Designing a minibinder against a Tremellomycetes acyl CoA binding protein

The target was an acyl CoA binding protein-domain-containing protein from Tremellomycetes.

Its sequence was: MSNTQAQFDKAVEIVGKLPPDGPAKPTTEDQLKFYAHFKQAKNGDCTGAAPGMFDFKGKAKYNAWKELEGMSKEDAMSIYVVLLRDMLKKFDDDEASKKFLAELEGASQKQWNSSMKAADGTQAAGQ

The starting minibinder was: SMSEAEQELIAIFVPAILQGPGYKELFERVADVLGDHYDELLELAETIREEDLSNEEILEKMMSFLGQFSEEELEEMYKKVQ

The two are predicted to dock like this:
């Protein structure tokens, strides 16, 4: 599993755990960006027909994903992580947001440390 | 019951409202036709963005709003947003 993949998996987990009544709520724009980058990361380029004329939410999602055409899956994963990090930083006085940010950064640091230890022949300790 | 211009305007306005703040620039293109209803449309856009409305609820609200305009006004708005 790449470092980018591990960070992305953690970011997706955190987005699913955001308190619905907490201050760290994604805006409508954030929700579309998360959706579009998630779809690009998982599926690659948007295919298929645009949704029907009055499927407004479907059309907004389709358009947001379609705009990412040509972006690699790995780049979409990286951007998803950045979007979450930037959103959480806006709420740095909220305890849940601070904990999630630490989880996100800790996953990156632990993955790095484990890779460096494995590369020099030592076993990653407790990670 | 809905004219073609009304259908096209709804299909243009609502996705723009949902995708980001760029809808305000779109509304400015038709501000002269909207007239006194300009602020009403801004309020409706905020409602659509902030409340978790169904597609059907959004359609009903947009039809109620656009129903205040003549067909000539609807066609003029449509030309300006193309």
């Amino acid at each position: 599993m790449s470092n980018t993949q591990a960070q992305f998996d953690k970011a997706v987990e955190i987005v699913g755990k955001l308190p619905p009544d907490g201050p760290a709520k994604p805006t409508t724009e954030d929700q579309l960006k998360f959706y579009a980058h998630f779809k690009q990361a998982k599926n690659g380029d948007c295919t298929g027909a645009a949704p029907g004329m009055f499927d407004f939410k479907g059309k907004a999602k389709y358009n947001a994903w379609k705009e990412l055409e040509g972006m690699s899956k790995e780049d979409a994963m990286s951007i998803y992580v950045v979007l979450l990090r930037d959103m959480l930083k806006k709420f740095d006085d909220d305890e849940a947001s601070k904990k999630f940010l630490a989880e996100l950064e800790g996953a990156s640091q632990k993955q790095w440390n484990s890779s460096m230890k494995a590369a020099d022949g030592t076993q990653a300790a407790g990670q | 019951s809905m004219s073609e211009a009304e259908q096209e305007l709804i299909a243009i306005f609502v996705p723009a409202i949902l995708q980001g703040p760029g809808y305000k620039e779109l509304f400015e293109r038709v501000a002269d036709v909207l007239g006194d209803h300009y602020d009403e449309l801004l309020e409706l856009a905020e409602t659509i963005r902030e409340e978790d409305l169904s597609n059907e609820e959004i359609l009903e609200k947009m039809m109620s709003f656009l129903g205040q305009f003549s067909e000539e006004e609807l066609e003029e708005m449509y030309k300006k947003v193309q």

All structures and outcomes here were computational predictions, and none was measured in an experiment.

Trial 1 changed the binder's glutamine 7 to lysine and leucine 18 to tyrosine, both in helix 1. Gln7 had rested against the target's Phe54, and Leu18 against its Phe56, Lys57 and Ala60. The pair was predicted to weaken binding, so the starting design remained the running best. No reliable model of the complex emerged, and the loss could not be assigned to either substitution.

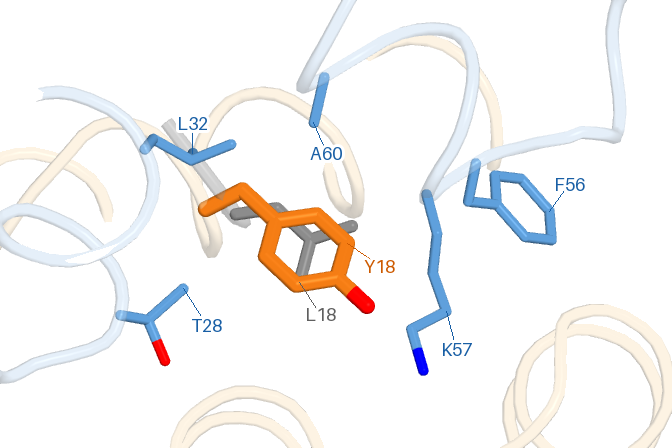
Leucine 18 to tyrosine near target Phe56, Lys57 and Ala60, with the old side chain gray, the new one orange and target residues blue. In every panel, a dashed line is a polar contact in that particular model; the discussion ignores those that don't recur across predictions.

Trial 2 took glutamine 19 to methionine in helix 1. The glutamine had touched the target's Leu32, Ala60 and Asn63, hydrogen bonding to that asparagine. Predicted binding stayed about the same, and the substitution was not kept. Methionine lost the hydrogen bond but extended its reach to target Ala64 and Glu67, so the gain and the loss may have balanced.

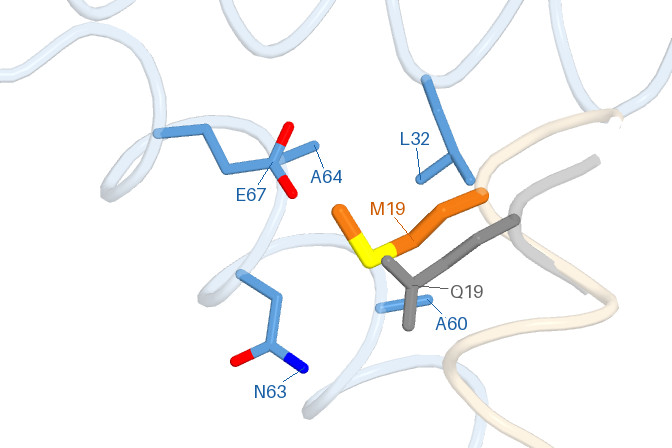
Glutamine 19 to methionine, with target Leu32, Ala60, Asn63, Ala64 and Glu67.

Trial 3 moved to helix 2 and changed glutamate 25 to lysine, at a position with no lasting target contact. The variant was expected to bind about as well as the running best and was set aside. Lysine found no steady partner either, which probably explained why reversing the charge mattered so little.

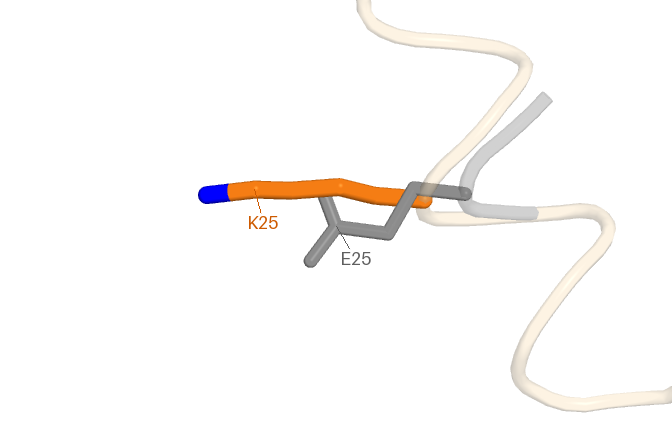
Glutamate 25 to lysine, with no target residue near enough to be drawn.

In trial 4 the substitution was isoleucine 58 to methionine, in helix 4, where isoleucine had leaned on the target's Phe56. This was predicted to strengthen binding, and the variant became the running best. Met58 touched both Phe56 and Lys57 of the target, and the binder's Pro15 now met Phe56 too. A longer, unbranched side chain may have let the binder settle more closely around that aromatic ring.

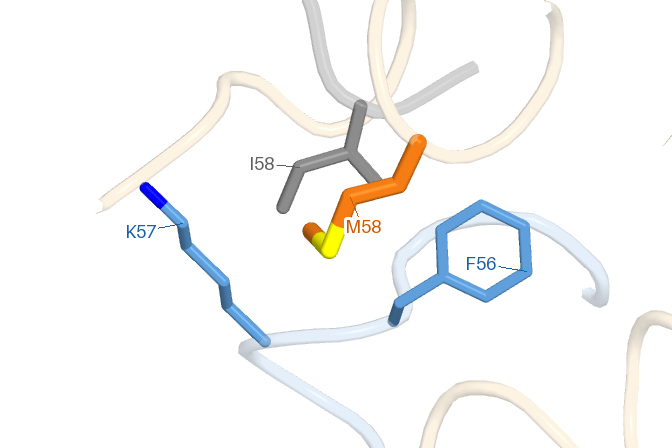
Isoleucine 58 to methionine, beside target Phe56 and Lys57.

Trial 5 combined valine 14 to isoleucine, in helix 1, with asparagine 55 to methionine, in helix 4. Val14 had touched the target's Phe56. Asn55 had lain against target Asp55 and Phe56, with hydrogen bonds to Asp55 and to the backbone of Phe56 and Lys57. The result was expected to be a much weaker binder and was dropped. Ile14 still reached Phe56, while Met55 lay against target Phe54 and Phe56 without any of the hydrogen bonds. Their loss was a plausible cause, though the two substitutions were not separated.

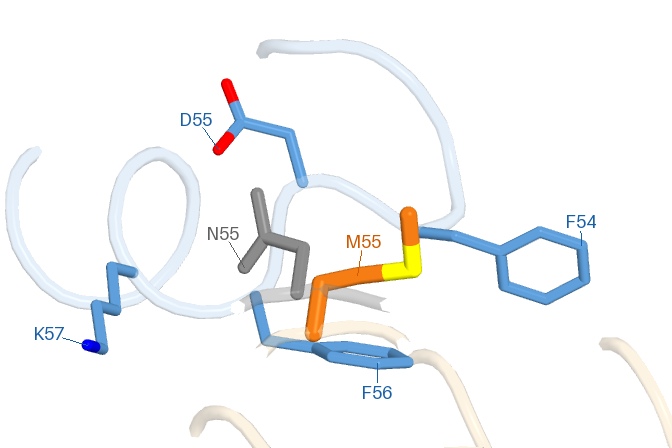
Asparagine 55 to methionine, with target Phe54, Asp55, Phe56 and Lys57.

Trial 6 paired alanine 11 to leucine with asparagine 55 to methionine. Ala11, in helix 1, had touched the target's Met53, and Asn55 had supplied the hydrogen bonds just described. Together the substitutions were predicted to diminish binding greatly, and neither was kept. The binder could not be placed with confidence. Sharing Met55 with the previous variant cast suspicion on that residue, without clearing the leucine.

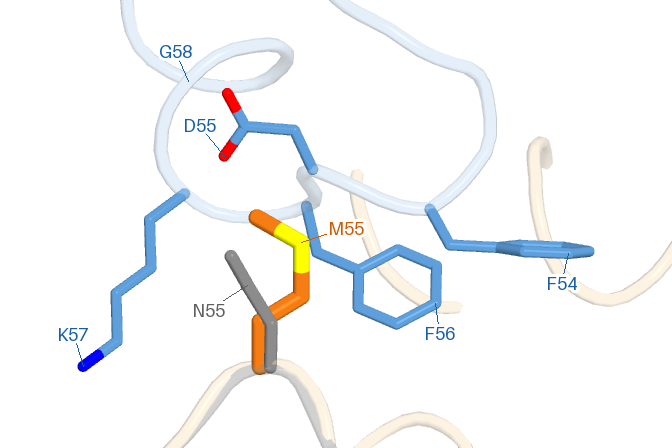
Asparagine 55 to methionine, laid onto the earlier design's pose beside target residues Phe54 through Gly58.

Trial 7 changed isoleucine 10 to tyrosine, at a helix 1 position that had packed against the target's Phe54 and Phe56. Binding was predicted to weaken sharply, so isoleucine stayed. There was no trustworthy pose to inspect, but a large ring bearing a hydroxyl may have been too bulky or too polar beside those phenylalanines.

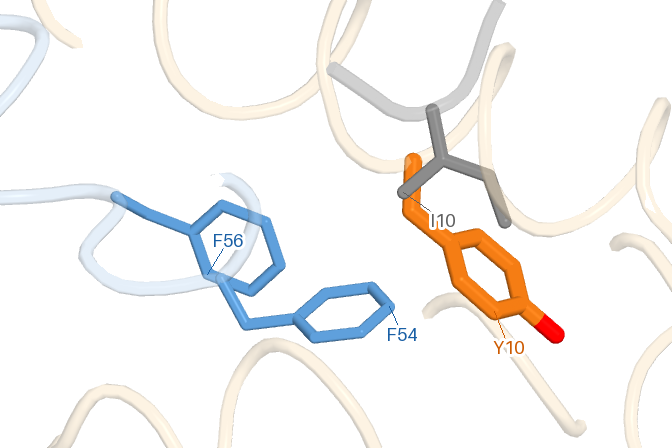
Isoleucine 10 to tyrosine, next to target Phe54 and Phe56.

Trial 8 took glutamine 19 to serine, altering the side chain that met the target's Leu32, Ala60 and Asn63. Expected binding was essentially unchanged, and the running best stood. Serine only grazed target Glu29, Leu32 and Ala60, while the binder's Pro21 came to rest on Glu29. Glutamine's hydrogen bond to Asn63 again seemed dispensable.

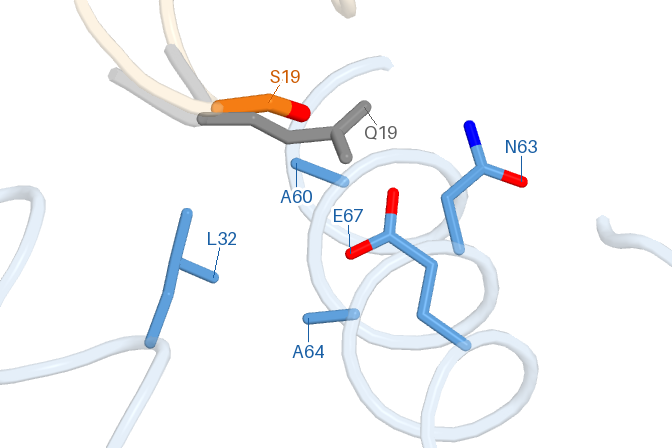
Glutamine 19 to serine, with target Leu32, Ala60, Asn63, Ala64 and Glu67.

Trial 9 changed proline 21 to asparagine in helix 2, where proline had just brushed the target's Glu29. This was predicted neither to boost nor to diminish binding appreciably, and it was not carried forward. Asn21 skimmed target Glu67, and the binder's Gln19 gained a hydrogen bond to that glutamate. Such polar contacts at the rim may have offered little advantage over contact with water.

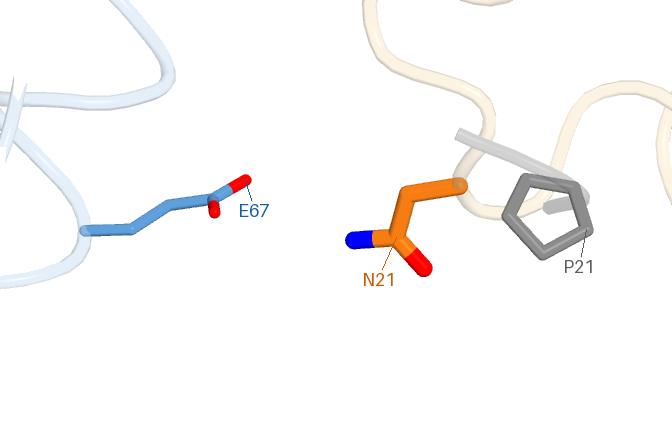
Proline 21 to asparagine near target Glu67, with the old binder laid onto the new pose.

Trial 10 changed leucine 18 to phenylalanine. The leucine had nestled against the target's Phe56, Lys57 and Ala60. A far weaker binder was expected, and the variant was discarded. Phenylalanine touched target Thr28 and Ala60 but no longer Phe56 or Lys57, and the binder's Gln19 lost its contact with Ala60. The ring apparently did not fit where leucine had, a reading also consistent with the tyrosine in trial 1.

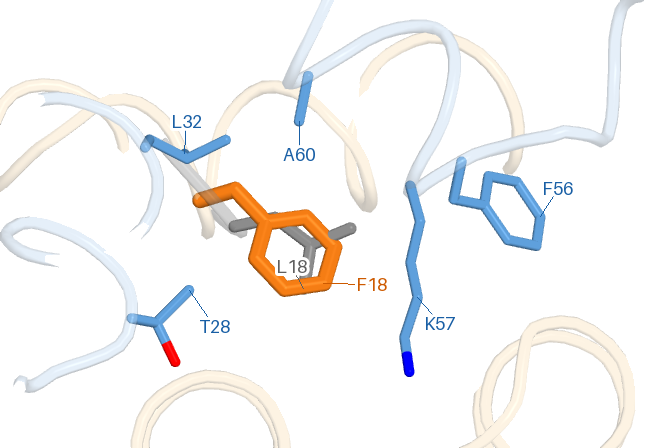
Leucine 18 to phenylalanine, among target Thr28, Leu32, Phe56, Lys57 and Ala60.

Trial 11 changed the binder's asparagine 55 to tryptophan, replacing the side chain bonded to target Asp55 and the neighboring backbone. This alone was predicted to weaken binding severely, and it was rejected. No dependable pose was found. A small amide can both donate and accept hydrogen bonds close to a backbone, and a bulky indole probably could not take over that role.

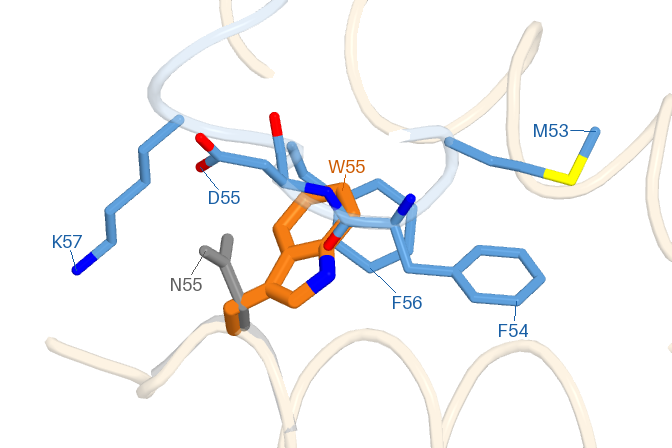
Asparagine 55 to tryptophan, laid onto the earlier design's pose beside target residues Met53 through Lys57.

Trial 12 made two substitutions in helix 4, asparagine 55 to lysine and leucine 59 to tyrosine. Asn55 had bonded to the target stretch from Asp55 to Lys57, and Leu59 had touched target Phe54 and Phe56. The variant was expected to be a much weaker binder, leaving the running best in place. Its position on the target was uncertain. Losing asparagine may have sufficed, so the tyrosine's own effect remained unknown.

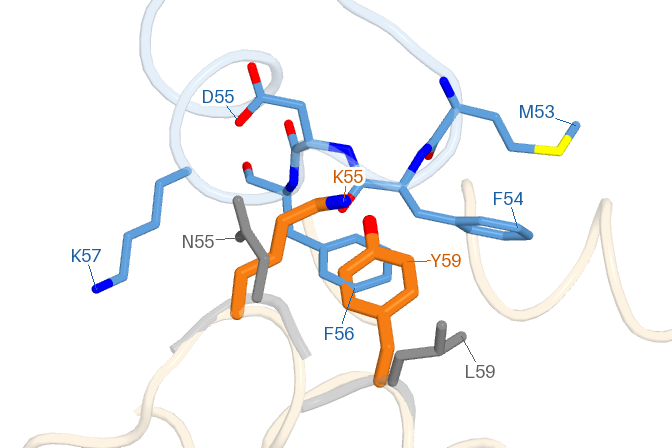
Asparagine 55 to lysine and leucine 59 to tyrosine, laid onto the earlier design's pose beside target residues Met53 through Lys57.

Trial 13 took valine 14 to methionine, where valine had sat against the target's Phe56. The substitution was predicted to diminish binding and was not kept. Methionine still touched Phe56, but the binder's Pro15 no longer did. The longer side chain may have crowded its neighbor away from the ring.

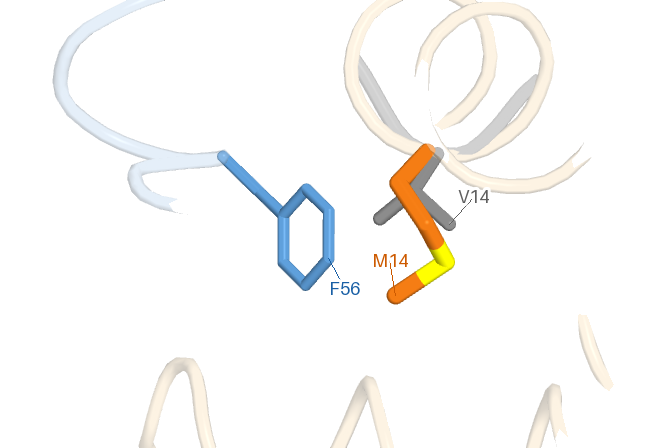
Valine 14 to methionine, beside target Phe56.

Trial 14 joined alanine 11 to aspartate with glutamine 19 to methionine. Ala11 had touched the target's Met53, and Gln19 its Leu32, Ala60 and Asn63. The pair was predicted to boost binding, and both entered the running best alongside Met58. Asp11 kept the Met53 contact, hydrogen bonded to the backbone of target Phe54, and lay against target Lys59, forming a salt bridge. Met19 again traded its predecessor's hydrogen bond for contact with target Ala64 and Glu67. Since Met19 alone had made little difference in trial 2, aspartate's polar contacts were the likelier source of the gain, although aspartate was never tried alone.

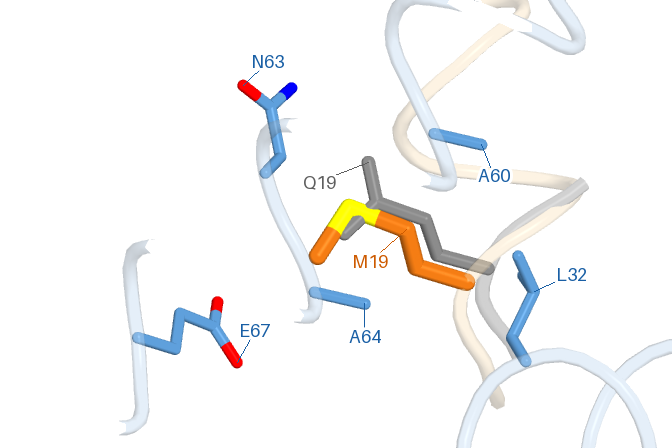
Glutamine 19 to methionine, shown among target Leu32, Ala60, Asn63, Ala64 and Glu67.

Trial 15 changed the new methionine 19 to lysine. Methionine had stretched across the target's Leu32, Ala60, Asn63, Ala64 and Glu67. Binding was predicted to weaken greatly, so Met19 stayed. Lysine formed a salt bridge with Glu67 but left the rest of that patch, while the binder's Gln7 picked up target Met53. Because serine had been tolerated with little packing, lost contact seemed an incomplete explanation. A positive charge may have been costly beside this largely nonpolar patch.

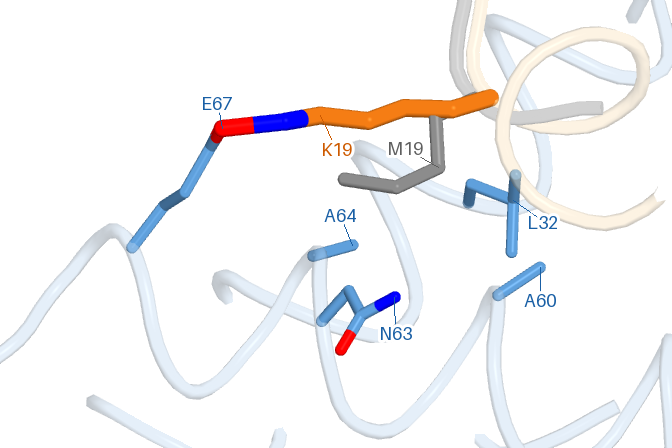
Methionine 19 to lysine, with target Leu32, Ala60, Asn63, Ala64 and Glu67.

Trial 16 changed aspartate 52 to glutamate and methionine 58 to valine. Asp52, in a binder loop, had formed a salt bridge with target Lys57, and Met58 had touched that lysine and target Phe56. This variant was expected to be a weaker binder and was dropped. Glu52 had no steady partner, and Val58 reached only Phe56. The binder's Leu53 lost its backbone hydrogen bond to Lys57, and its Asn55 parted from target Asp55, though its Pro15 gained target Ala60. The grip around Lys57 seemed to have loosened, through either substitution or both.

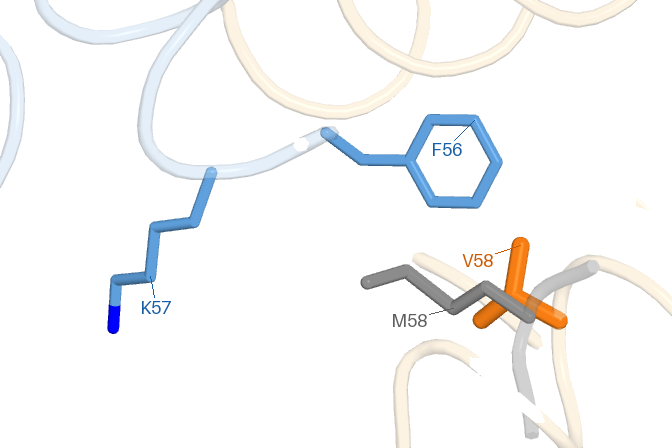
Methionine 58 to valine, beside target Phe56 and Lys57.

Trial 17 took leucine 42 to methionine in helix 3, where leucine had made no regular contact with the target. Predicted binding hardly moved, and the running best was retained. Methionine likewise stayed out of the interface, probably explaining the indifference, and a new contact between binder Gln7 and target Met53 brought no evident benefit.

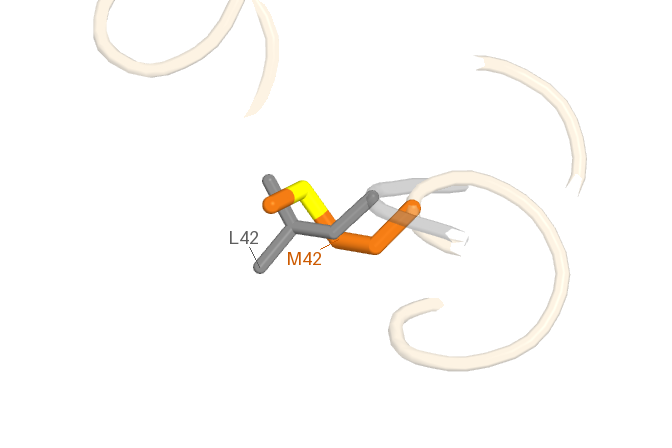
Leucine 42 to methionine, with no target residue close enough to appear.

Trial 18 changed proline 15 to valine in helix 1. Proline had rested on the target's Phe56 and Lys59. The variant was expected to be a stronger binder and became the running best. Valine touched the same residues, and the binder's Asn55 gained packing against target Lys57, so the contacts explained little. Valine has the backbone amide hydrogen that proline lacks, and it may have steadied the helix while remaining compact and nonpolar.

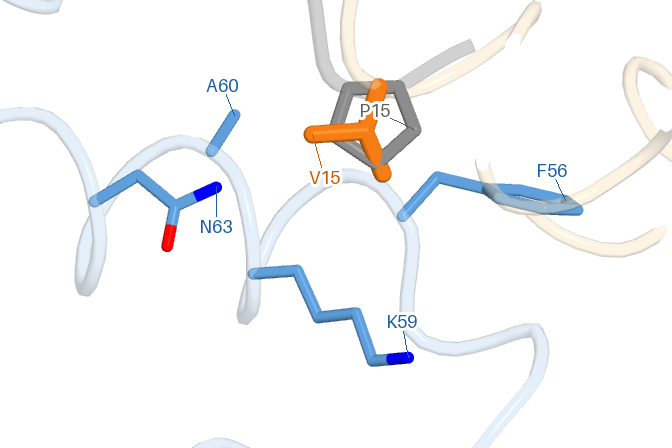
Proline 15 to valine, with target Phe56, Lys59, Ala60 and Asn63.

Trial 19 changed the binder's asparagine 55 to tyrosine. The asparagine had by now both packed against and hydrogen bonded to target Asp55, Phe56 and Lys57. The substitution was predicted to diminish binding steeply and was not adopted. The model settled on no convincing arrangement, and as with tryptophan, a ring probably could not reproduce the amide's close bonding.

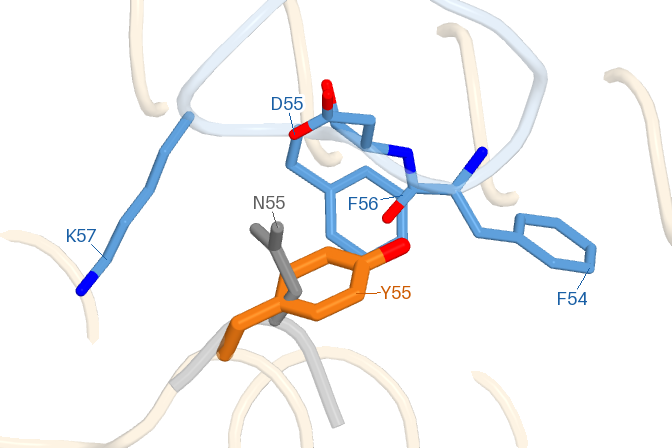
Asparagine 55 to tyrosine, laid onto the earlier design's pose beside target Phe54, Asp55, Phe56 and Lys57.

The best design overall was therefore the one from trial 18, carrying alanine 11 to aspartate, proline 15 to valine, glutamine 19 to methionine and isoleucine 58 to methionine. It was expected to be a far stronger binder than the starting design, and its interface was modelled with confidence.

Its sequence was: SMSEAEQELIDIFVVAILMGPGYKELFERVADVLGDHYDELLELAETIREEDLSNEEMLEKMMSFLGQFSEEELEEMYKKVQ

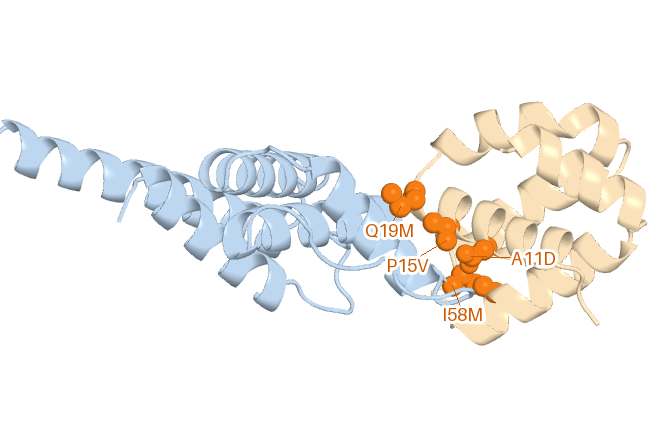
The whole final complex, with the target pale blue, the binder pale orange and the side chains that differ from the start as orange spheres.

What, then, did this target want? The predictions favored a nonpolar cradle around its loop residues Phe54 and Phe56, built from the binder's Ile10, Val14, Val15, Leu18, Met58 and Leu59. Shape mattered, with compact valines preferred at positions 14 and 15, branched aliphatic side chains at 10 and 18, and a flexible methionine at 58.

They also favored closely fitted polar contacts around that cradle. Foremost was the binder's Asn55, bonded to target Asp55 and the adjoining backbone, since every variant lacking it was predicted to bind far more weakly. The favored design also set binder Asp11 against target Lys59 and binder Asp52 against target Lys57, while the salt bridge from binder Arg49 to target Glu29 went untested. Binder position 19 accepted uncharged side chains of different sizes, and the substitutions at 21, 25 and 42 made little difference. What the predictions argued against in the binder was replacing Asn55, putting aromatic rings at 10 or 18, lengthening the side chain at 14, or placing lysine at 19.